A tyrosine set in a loop, with a glutamate and a glutamine just after it, is the landmark of this site on dihydroneopterin aldolase from Sutterellaceae. Nearby, a short helix presents a histidine and a leucine. The binder is a 63-residue, three-helix miniprotein. Every structure and every change in binding described here is computed, and none has been checked by experiment.

Target sequence: MPWYTDSTLKNCRHIILKDIQKNMMIGAYEHEKLAPQPVVINVELFVQTSREEDCLENAYNYDEVIKAIDTVLGGGHIQLQETLVESIAQQLLENPLVQAVLVRSEKTNAYEQVKSAGVEIFKVRHDR

Starting binder: SYIEAYLKDAKKMSDEELRKKIKELSKAVEELKKSGKDLRKAIKRLKSYVAIHEQVLEENAAQ

The predicted pose of the binder on its target:
Amino acid sequence: MPWYTDSTLKNCRHIILKDIQKNMMIGAYEHEKLAPQPVVINVELFVQTSREEDCLENAYNYDEVIKAIDTVLGGGHIQLQETLVESIAQQLLENPLVQAVLVRSEKTNAYEQVKSAGVEIFKVRHDR
Amino acid sequence: SYIEAYLKDAKKMSDEELRKKIKELSKAVEELKKSGKDLRKAIKRLKSYVAIHEQVLEENAAQ
């Protein structure tokens, strides 16, 4: 169901970080445990809309997304892309202003026949 | 690129670490070739990493 029809999310500011490129230790295959591979991450945040004045101090800091990703990657090798996107989502939802997140991870260099293979989740603050 | 990022990391490794990685990755390349799976991109990537480790070893020996 589109987010713009949701009574809570339609009033949120929709923040997009597109095509975040990372080289990371990820995957369950033995060869994936030996060396990093390129992964593209996409993040969308739904932050409660404010009618406050144009003020940097009241704006969501996009750097928090990169910081959340780097924190998750700092934990070492990750086996599943599902675990990666869930962990990023959990980090982002720690900020109480964030009402929902969409997180996608794509391996771009795993298979000859596909441009990418990955997973995407949508997580709402009260949804577990 | 991811190749350039890997080169930077490889330059931080000792010669012993470089040789160990060459052995590990070369073995993984041969195992992937035998698997028959659609892993040509992964094979190419690991071969590139082996070449990077060899290059860094050669540069270290020239100093």
């Amino acid at each position: 169901m589109p987010w713009y029809t949701d009574s809570t999310l339609k009033n949120c500011r929709h923040i997009i970080l597109k095509d975040i490129q990372k080289n990371m230790m990820i995957g369950a295959y033995e060869h994936e445990k030996l060396a990093p591979q390129p992964v593209v991450i996409n993040v969308e945040l739904f932050v409660q809309t404010s009618r406050e004045e144009d003020c940097l101090e009241n704006a969501y800091n996009y750097d928090e997304v990169i910081k959340a990703i780097d924190t998750v990657l700092g934990g070492g090798h990750i086996q599943l892309q599902e675990t990666l996107v869930e962990s990023i989502a959990q980090q982002l939802l720690e900020n109480p202003l964030v009402q929902a997140v969409l997180v996608r991870s794509e391996k771009t260099n795993a298979y000859e026949q596909v441009k990418s293979a990955g997973v995407e989740i949508f997580k709402v603050r009260h949804d577990r | 690129s991811y190749i350039e990022a890997y080169l930077k990391d490889a330059k931080k490794m000792s010669d012993e670490e470089l040789r160990k990685k060459i052995k590990e990755l070369s073995k993984a390349v041969e195992e992937l070739k035998k698997s028959g799976k659609d892993l040509r991109k992964a094979i190419k990537r690991l071969k590139s990493y082996v070449a990077i480790h060899e290059q860094v070893l050669e540069e270290n020996a020239a100093q």

Each variant is built on and compared with the parent, the best design so far. All swaps are in the binder.

Flag on K41E: possibly a no-op for predicted affinity. In helix 3, the lysine lies against target N109, Y111 and E112 and hydrogen-bonds to the V114 backbone. Glutamate trades that bond for one to N109 and brings like charge near E112. A new salt bridge from binder K44 to E112 may compensate. The parent stays.

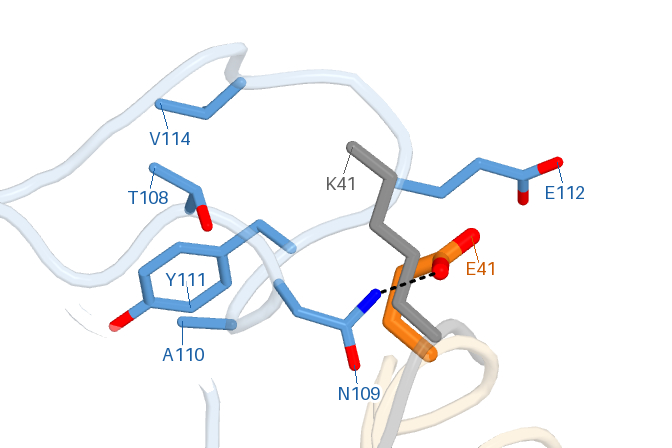
K41E near target N109, Y111, E112 and V114, with the old side chain gray, the new one orange and target residues blue. Only one of the repeated predictions is pictured each time, with dashes for its possible hydrogen bonds; the text goes by what most predictions agree on, which may be fewer bonds.

What A5T is predicted to do to binding is weaken it. The helix 1 alanine only grazes target N23, and the variant has no reliable pose. Threonine's branched side chain suits helices less well, which may be the cost.

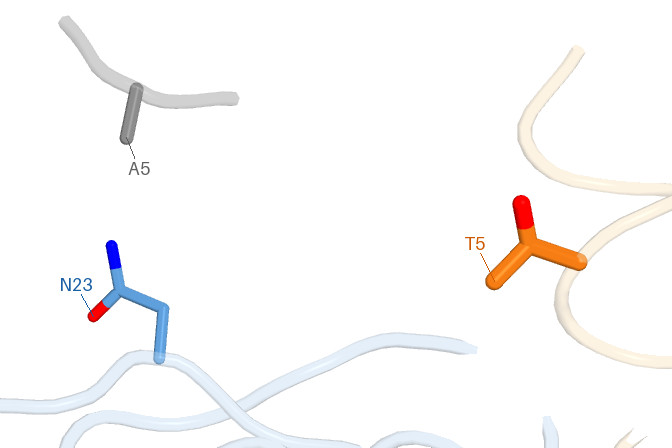
A5T beside target N23, overlaid on the parent's pose.

In this binder, R40L/Y49D reduces predicted binding. Both sit in helix 3, where R40 meets target E112, while Y49 covers target A35 and P36 and hydrogen-bonds to the P36 backbone. The variant gives up a positive charge and an aromatic ring and cannot be placed with confidence. Either loss could matter.

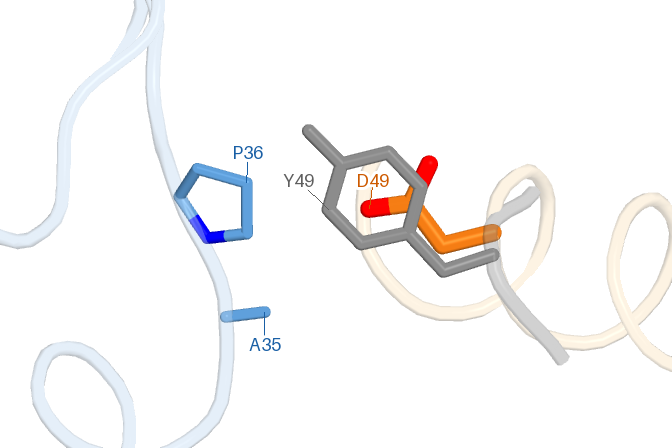
Y49D near target A35 and P36, overlaid on the parent's pose.

Flag on R45L: a predicted loss of affinity. This helix 3 arginine rests on target Q37 and N109, hydrogen-bonding to both the backbone and side chain of N109. Leucine's side chain can form neither bond, a likely reason that no dependable pose emerges.

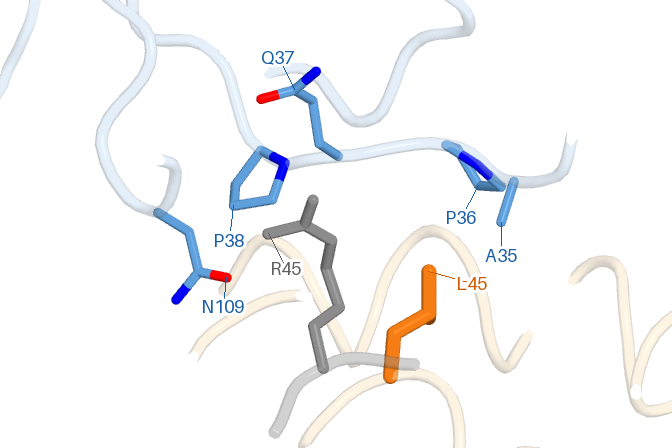
R45L near target Q37 and N109, overlaid on the parent's pose.

What L25M does to modelled binding is strengthen it greatly. In helix 2, leucine contacts target L34, whereas methionine reaches A35, and binder K21 loses its hydrogen bond to the L34 backbone. A flexible, unbranched chain may fit this nonpolar patch better, though the contacts hardly explain so large a gain. This variant becomes the parent.

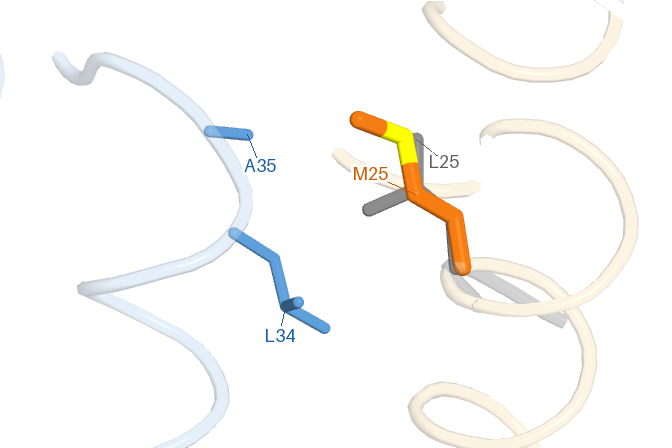
L25M beside target L34 and A35.

In this binder, M25H sharply reduces predicted binding. Methionine lies against target A35, but with histidine the pose is uncertain. A rigid, polar ring is presumably a poor match for that surface, and methionine stays.

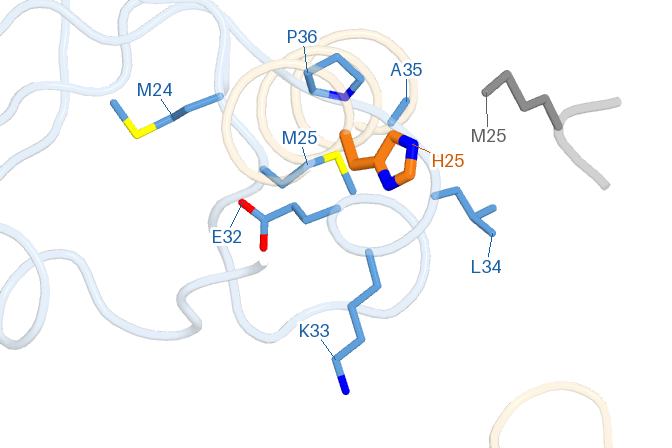
M25H near target L34 and A35, overlaid on the parent's pose.

Flag on L46Y/V50I: a predicted affinity gain. In helix 3, L46 only brushes target H31 and A35, while tyrosine presses against H31 and hydrogen-bonds to its backbone and side chain. Position 50 has no lasting target contact either way. Binder K21 and E24 also engage target L34, and binder D38 bonds to the target's E112 backbone, though M25 eases off target A35. The tyrosine offers the more visible explanation, but the swaps are not tested separately. Both pass into the new parent.

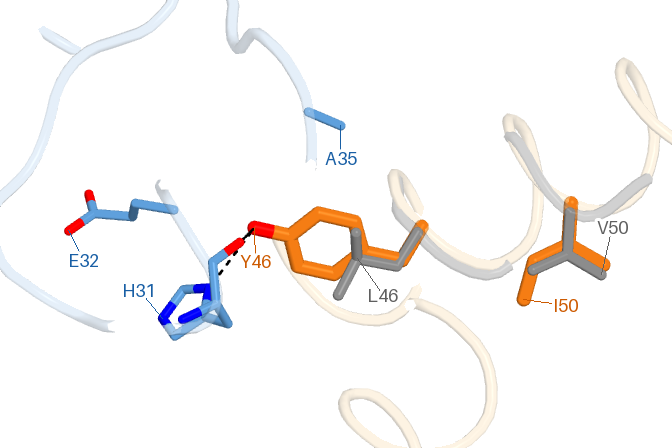
L46Y/V50I, with target H31, E32 and A35.

What K41Q is expected to do to binding is weaken it severely. Glutamine still touches target Y111 and E112, but exchanges N109 for A110 and loses the V114 backbone bond. Binder D38 lets go of E112, even as binder R40 and K44 form salt bridges to it. Since glutamate was tolerated here in an earlier parent, losing the positive charge cannot be the whole explanation.

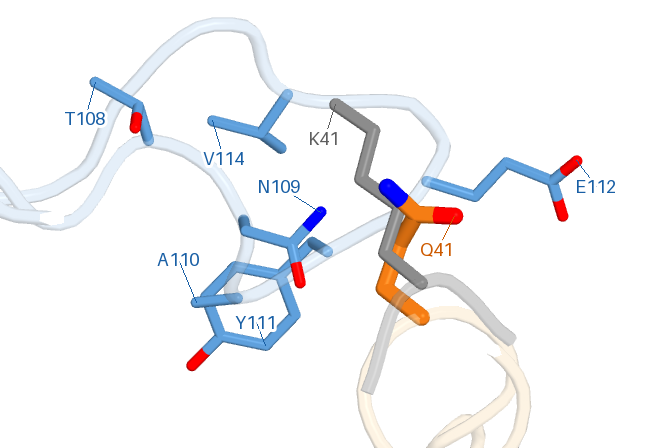
K41Q beside the target loop from T108 to V114.

In this binder, D38K cuts predicted binding steeply. From the loop before helix 3, the aspartate nestles against target E112 and Q113 and hydrogen-bonds to their backbones. Lysine yields no trustworthy pose. Although its charge complements E112, it may be too long for such a close approach.

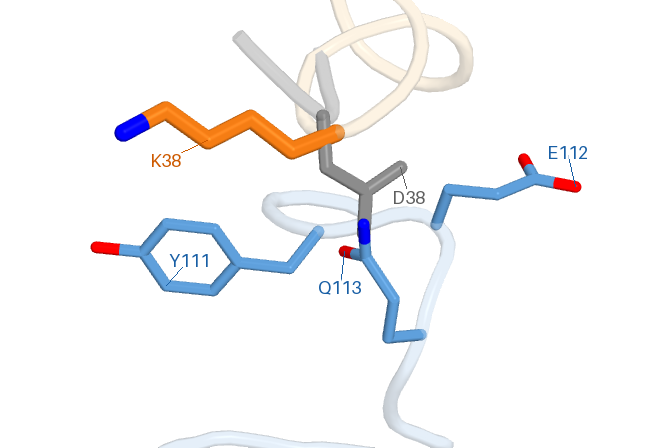
D38K near target Y111, E112 and Q113.

Flag on M25L/Q55E: a large predicted affinity loss. M25 now only skims target L34 and A35, and Q55, in helix 3, makes no sustained target contact. The variant has no settled pose, and these sparse contacts do not show which swap is responsible.

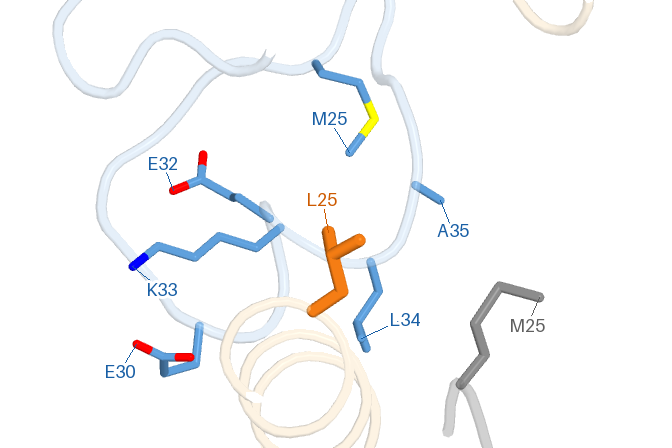
M25L near target L34 and A35, overlaid on the parent's pose.

What D38N does to computed binding is leave it about as is. Asparagine stays against target E112 but loses the Q113 contact and both backbone bonds. Set beside the lysine result, this suggests that compact size matters more here than negative charge or those particular bonds. The parent keeps its aspartate.

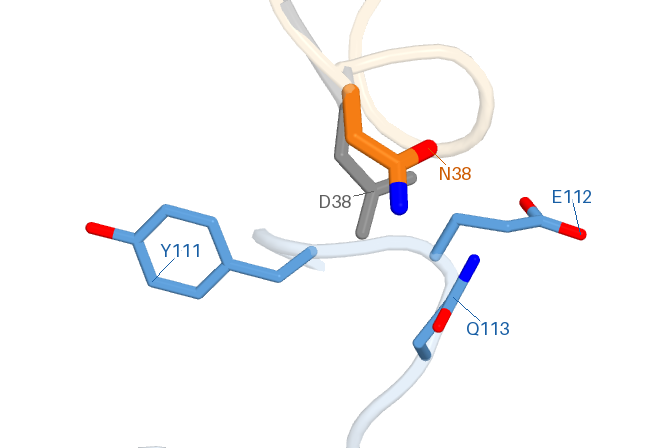
D38N beside target Y111, E112 and Q113.

In this binder, R40Y lowers predicted binding. Tyrosine touches target E112 just as arginine does, while binder Y49 loses its packing against target P36. Like the earlier leucine, it removes a positive charge beside a glutamate, a plausible cost.

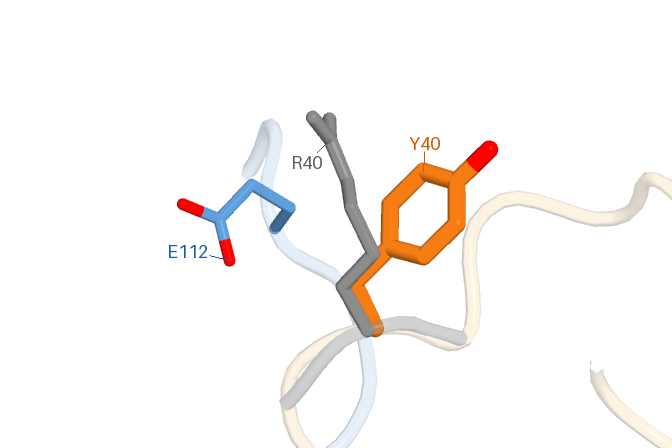
R40Y beside target E112.

Flag on E24G/Y46I: a steep drop in predicted affinity. Glycine in helix 2 gives up most of the glutamate's contact with target L34, and binder K21 loses its bond there. Isoleucine still meets target H31 but lacks the tyrosine's hydrogen bonds. Either change could hurt, and glycine may also loosen the helix.

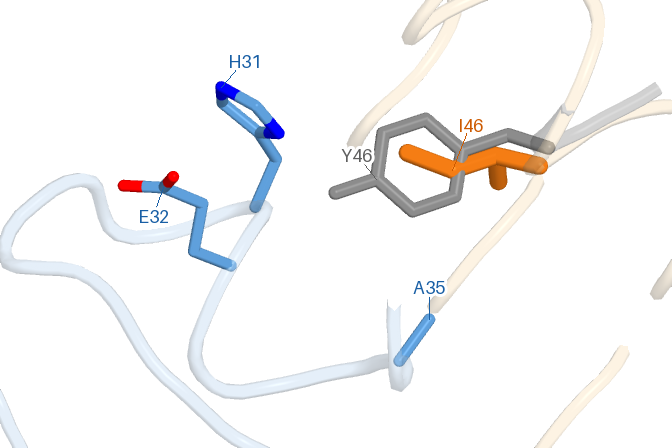
Y46I near target H31, E32 and A35.

What M25F/D38Q does to modelled binding is weaken it greatly. Phenylalanine puts a rigid ring where methionine skirts target L34 and A35, and glutamine lengthens the side chain facing target E112 and Q113. No convincing pose results. Both swaps echo earlier setbacks at these positions, so neither can be singled out.

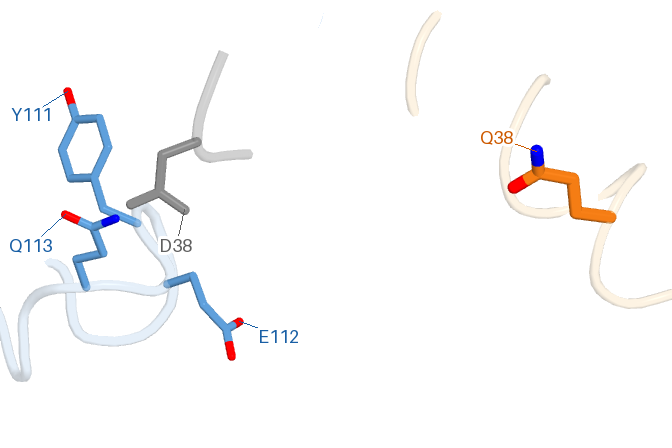
D38Q near target Y111, E112 and Q113, overlaid on the parent's pose.

In this binder, M25L alone strongly reduces predicted binding. Leucine actually makes firmer contact with target L34, yet binder D38 loses target E112 and binder Y2 loses target N109. The branched side chain may shift how the whole binder sits. This swap is also enough to account for the M25L/Q55E result.

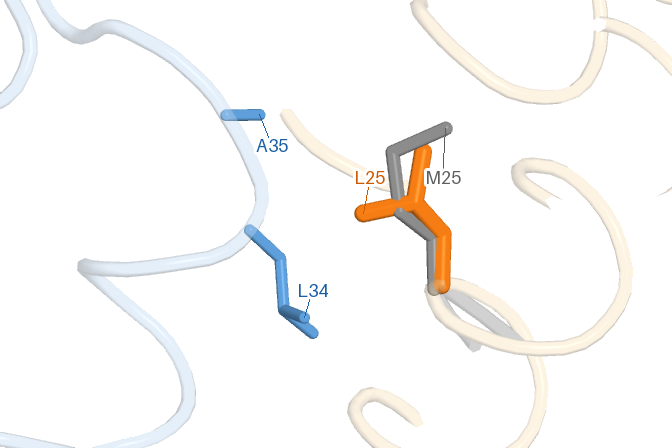
M25L beside target L34 and A35.

Flag on L39N/R40K: a predicted gain in affinity. In the binder's loop, asparagine abandons the leucine's contact with target Y111. Lysine keeps both the positive charge and the contact with target E112, and binder K41 gains a hydrogen bond to the Y111 backbone. The loop may settle more favorably, though neither swap can claim the credit. The pair is carried into the new parent.

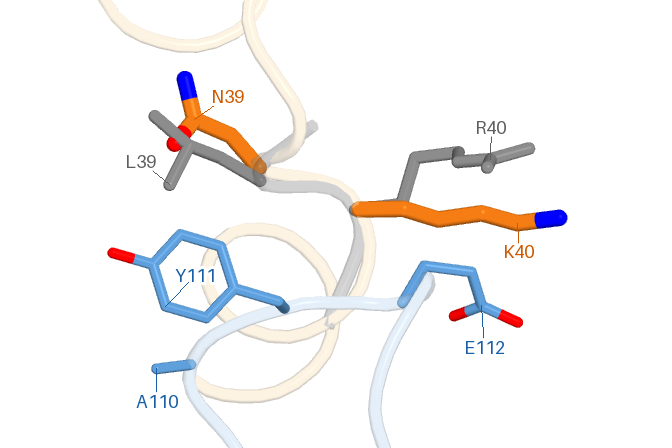
L39N/R40K beside target A110, Y111 and E112.

What Y6I/Y46L is predicted to do to binding is weaken it markedly. In helix 1, isoleucine preserves the tyrosine's contact with target P36. Leucine at 46 scarcely reaches target H31 and forfeits both hydrogen bonds. That fits a role for Y46, although the change at position 6 may contribute.

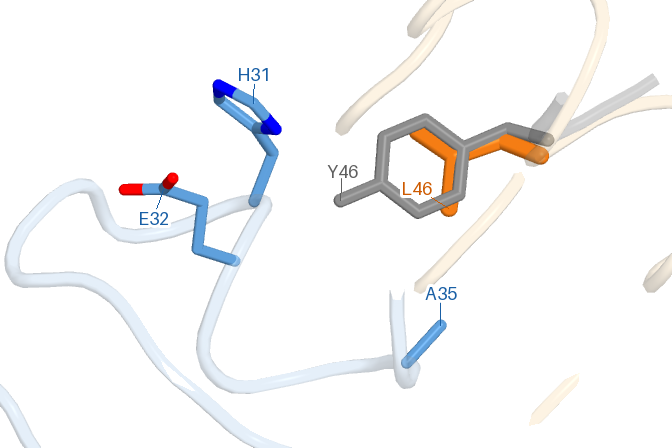
Y46L near target H31, E32 and A35.

In this binder, L32Y/A42G greatly reduces expected binding. Leucine in helix 2 sits against target H31, which the larger tyrosine only grazes. Glycine in helix 3 loses the alanine's light touch on H31, and new backbone bonds to the target's loop do not make up the difference. Poorer packing around H31 or a less stable helix could be responsible.

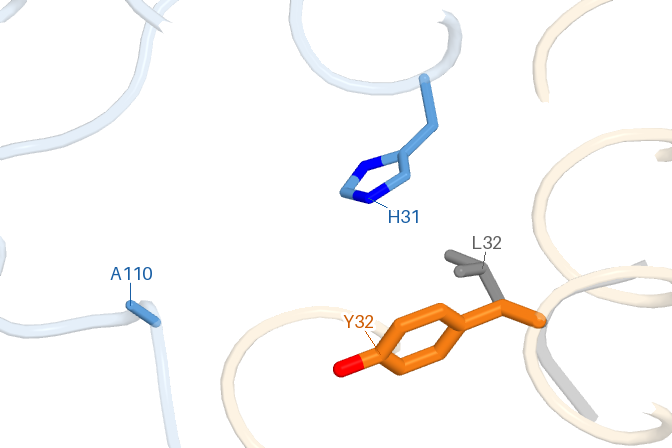
L32Y with target H31 and A110.

Flag on A28R/K41F: a major predicted affinity loss. Arginine replaces a small helix 2 residue at the edge of target H31 and L34. Phenylalanine replaces the lysine that runs along target N109, Y111 and E112 and bonds to the Y111 backbone. The pose becomes unreliable, and crowding at either spot is possible.

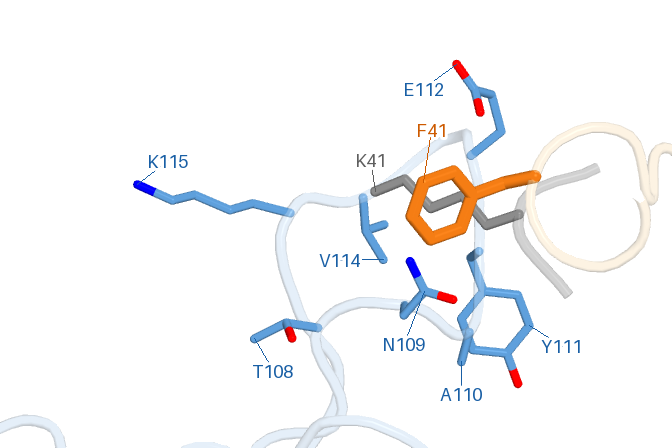
K41F near target N109, Y111 and E112, overlaid on the parent's pose.

The best design overall carries L25M/L39N/R40K/L46Y/V50I. It has a confidently modelled interface and is predicted to bind far better than the starting binder.

Final binder: SYIEAYLKDAKKMSDEELRKKIKEMSKAVEELKKSGKDNKKAIKRYKSYIAIHEQVLEENAAQ

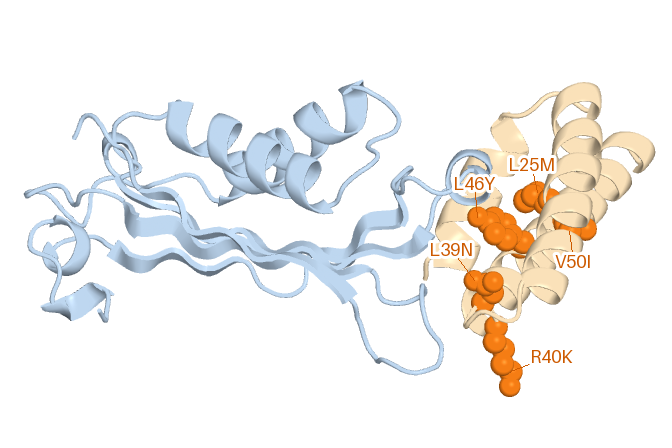
The final complex, with the target pale blue, the binder pale orange and side chains that differ from the start as orange spheres.

The predictions favor a binder that holds both the target's H31–P38 stretch and its N109–V114 loop. For the first, they favor flexible methionine at binder position 25, beside target L34 and A35, over leucine or a ring. With less certainty, because the swaps came in pairs, they favor a hydrogen-bonding tyrosine at 46 and leucine at 32 against target H31, and tyrosines at 6 and 49 over target P36.

Along the loop, the predictions favor a compact aspartate or asparagine at binder position 38, a positive charge at 40 beside target E112, and arginine at 45 to bond with target N109. Lysine is the safest choice at 41, where glutamate is tolerated but glutamine is not. Position 39 need not be hydrophobic. They argue against long side chains at 38 and threonine at 5 and, more tentatively, against bulk at 28 or glycine in the contacting helices.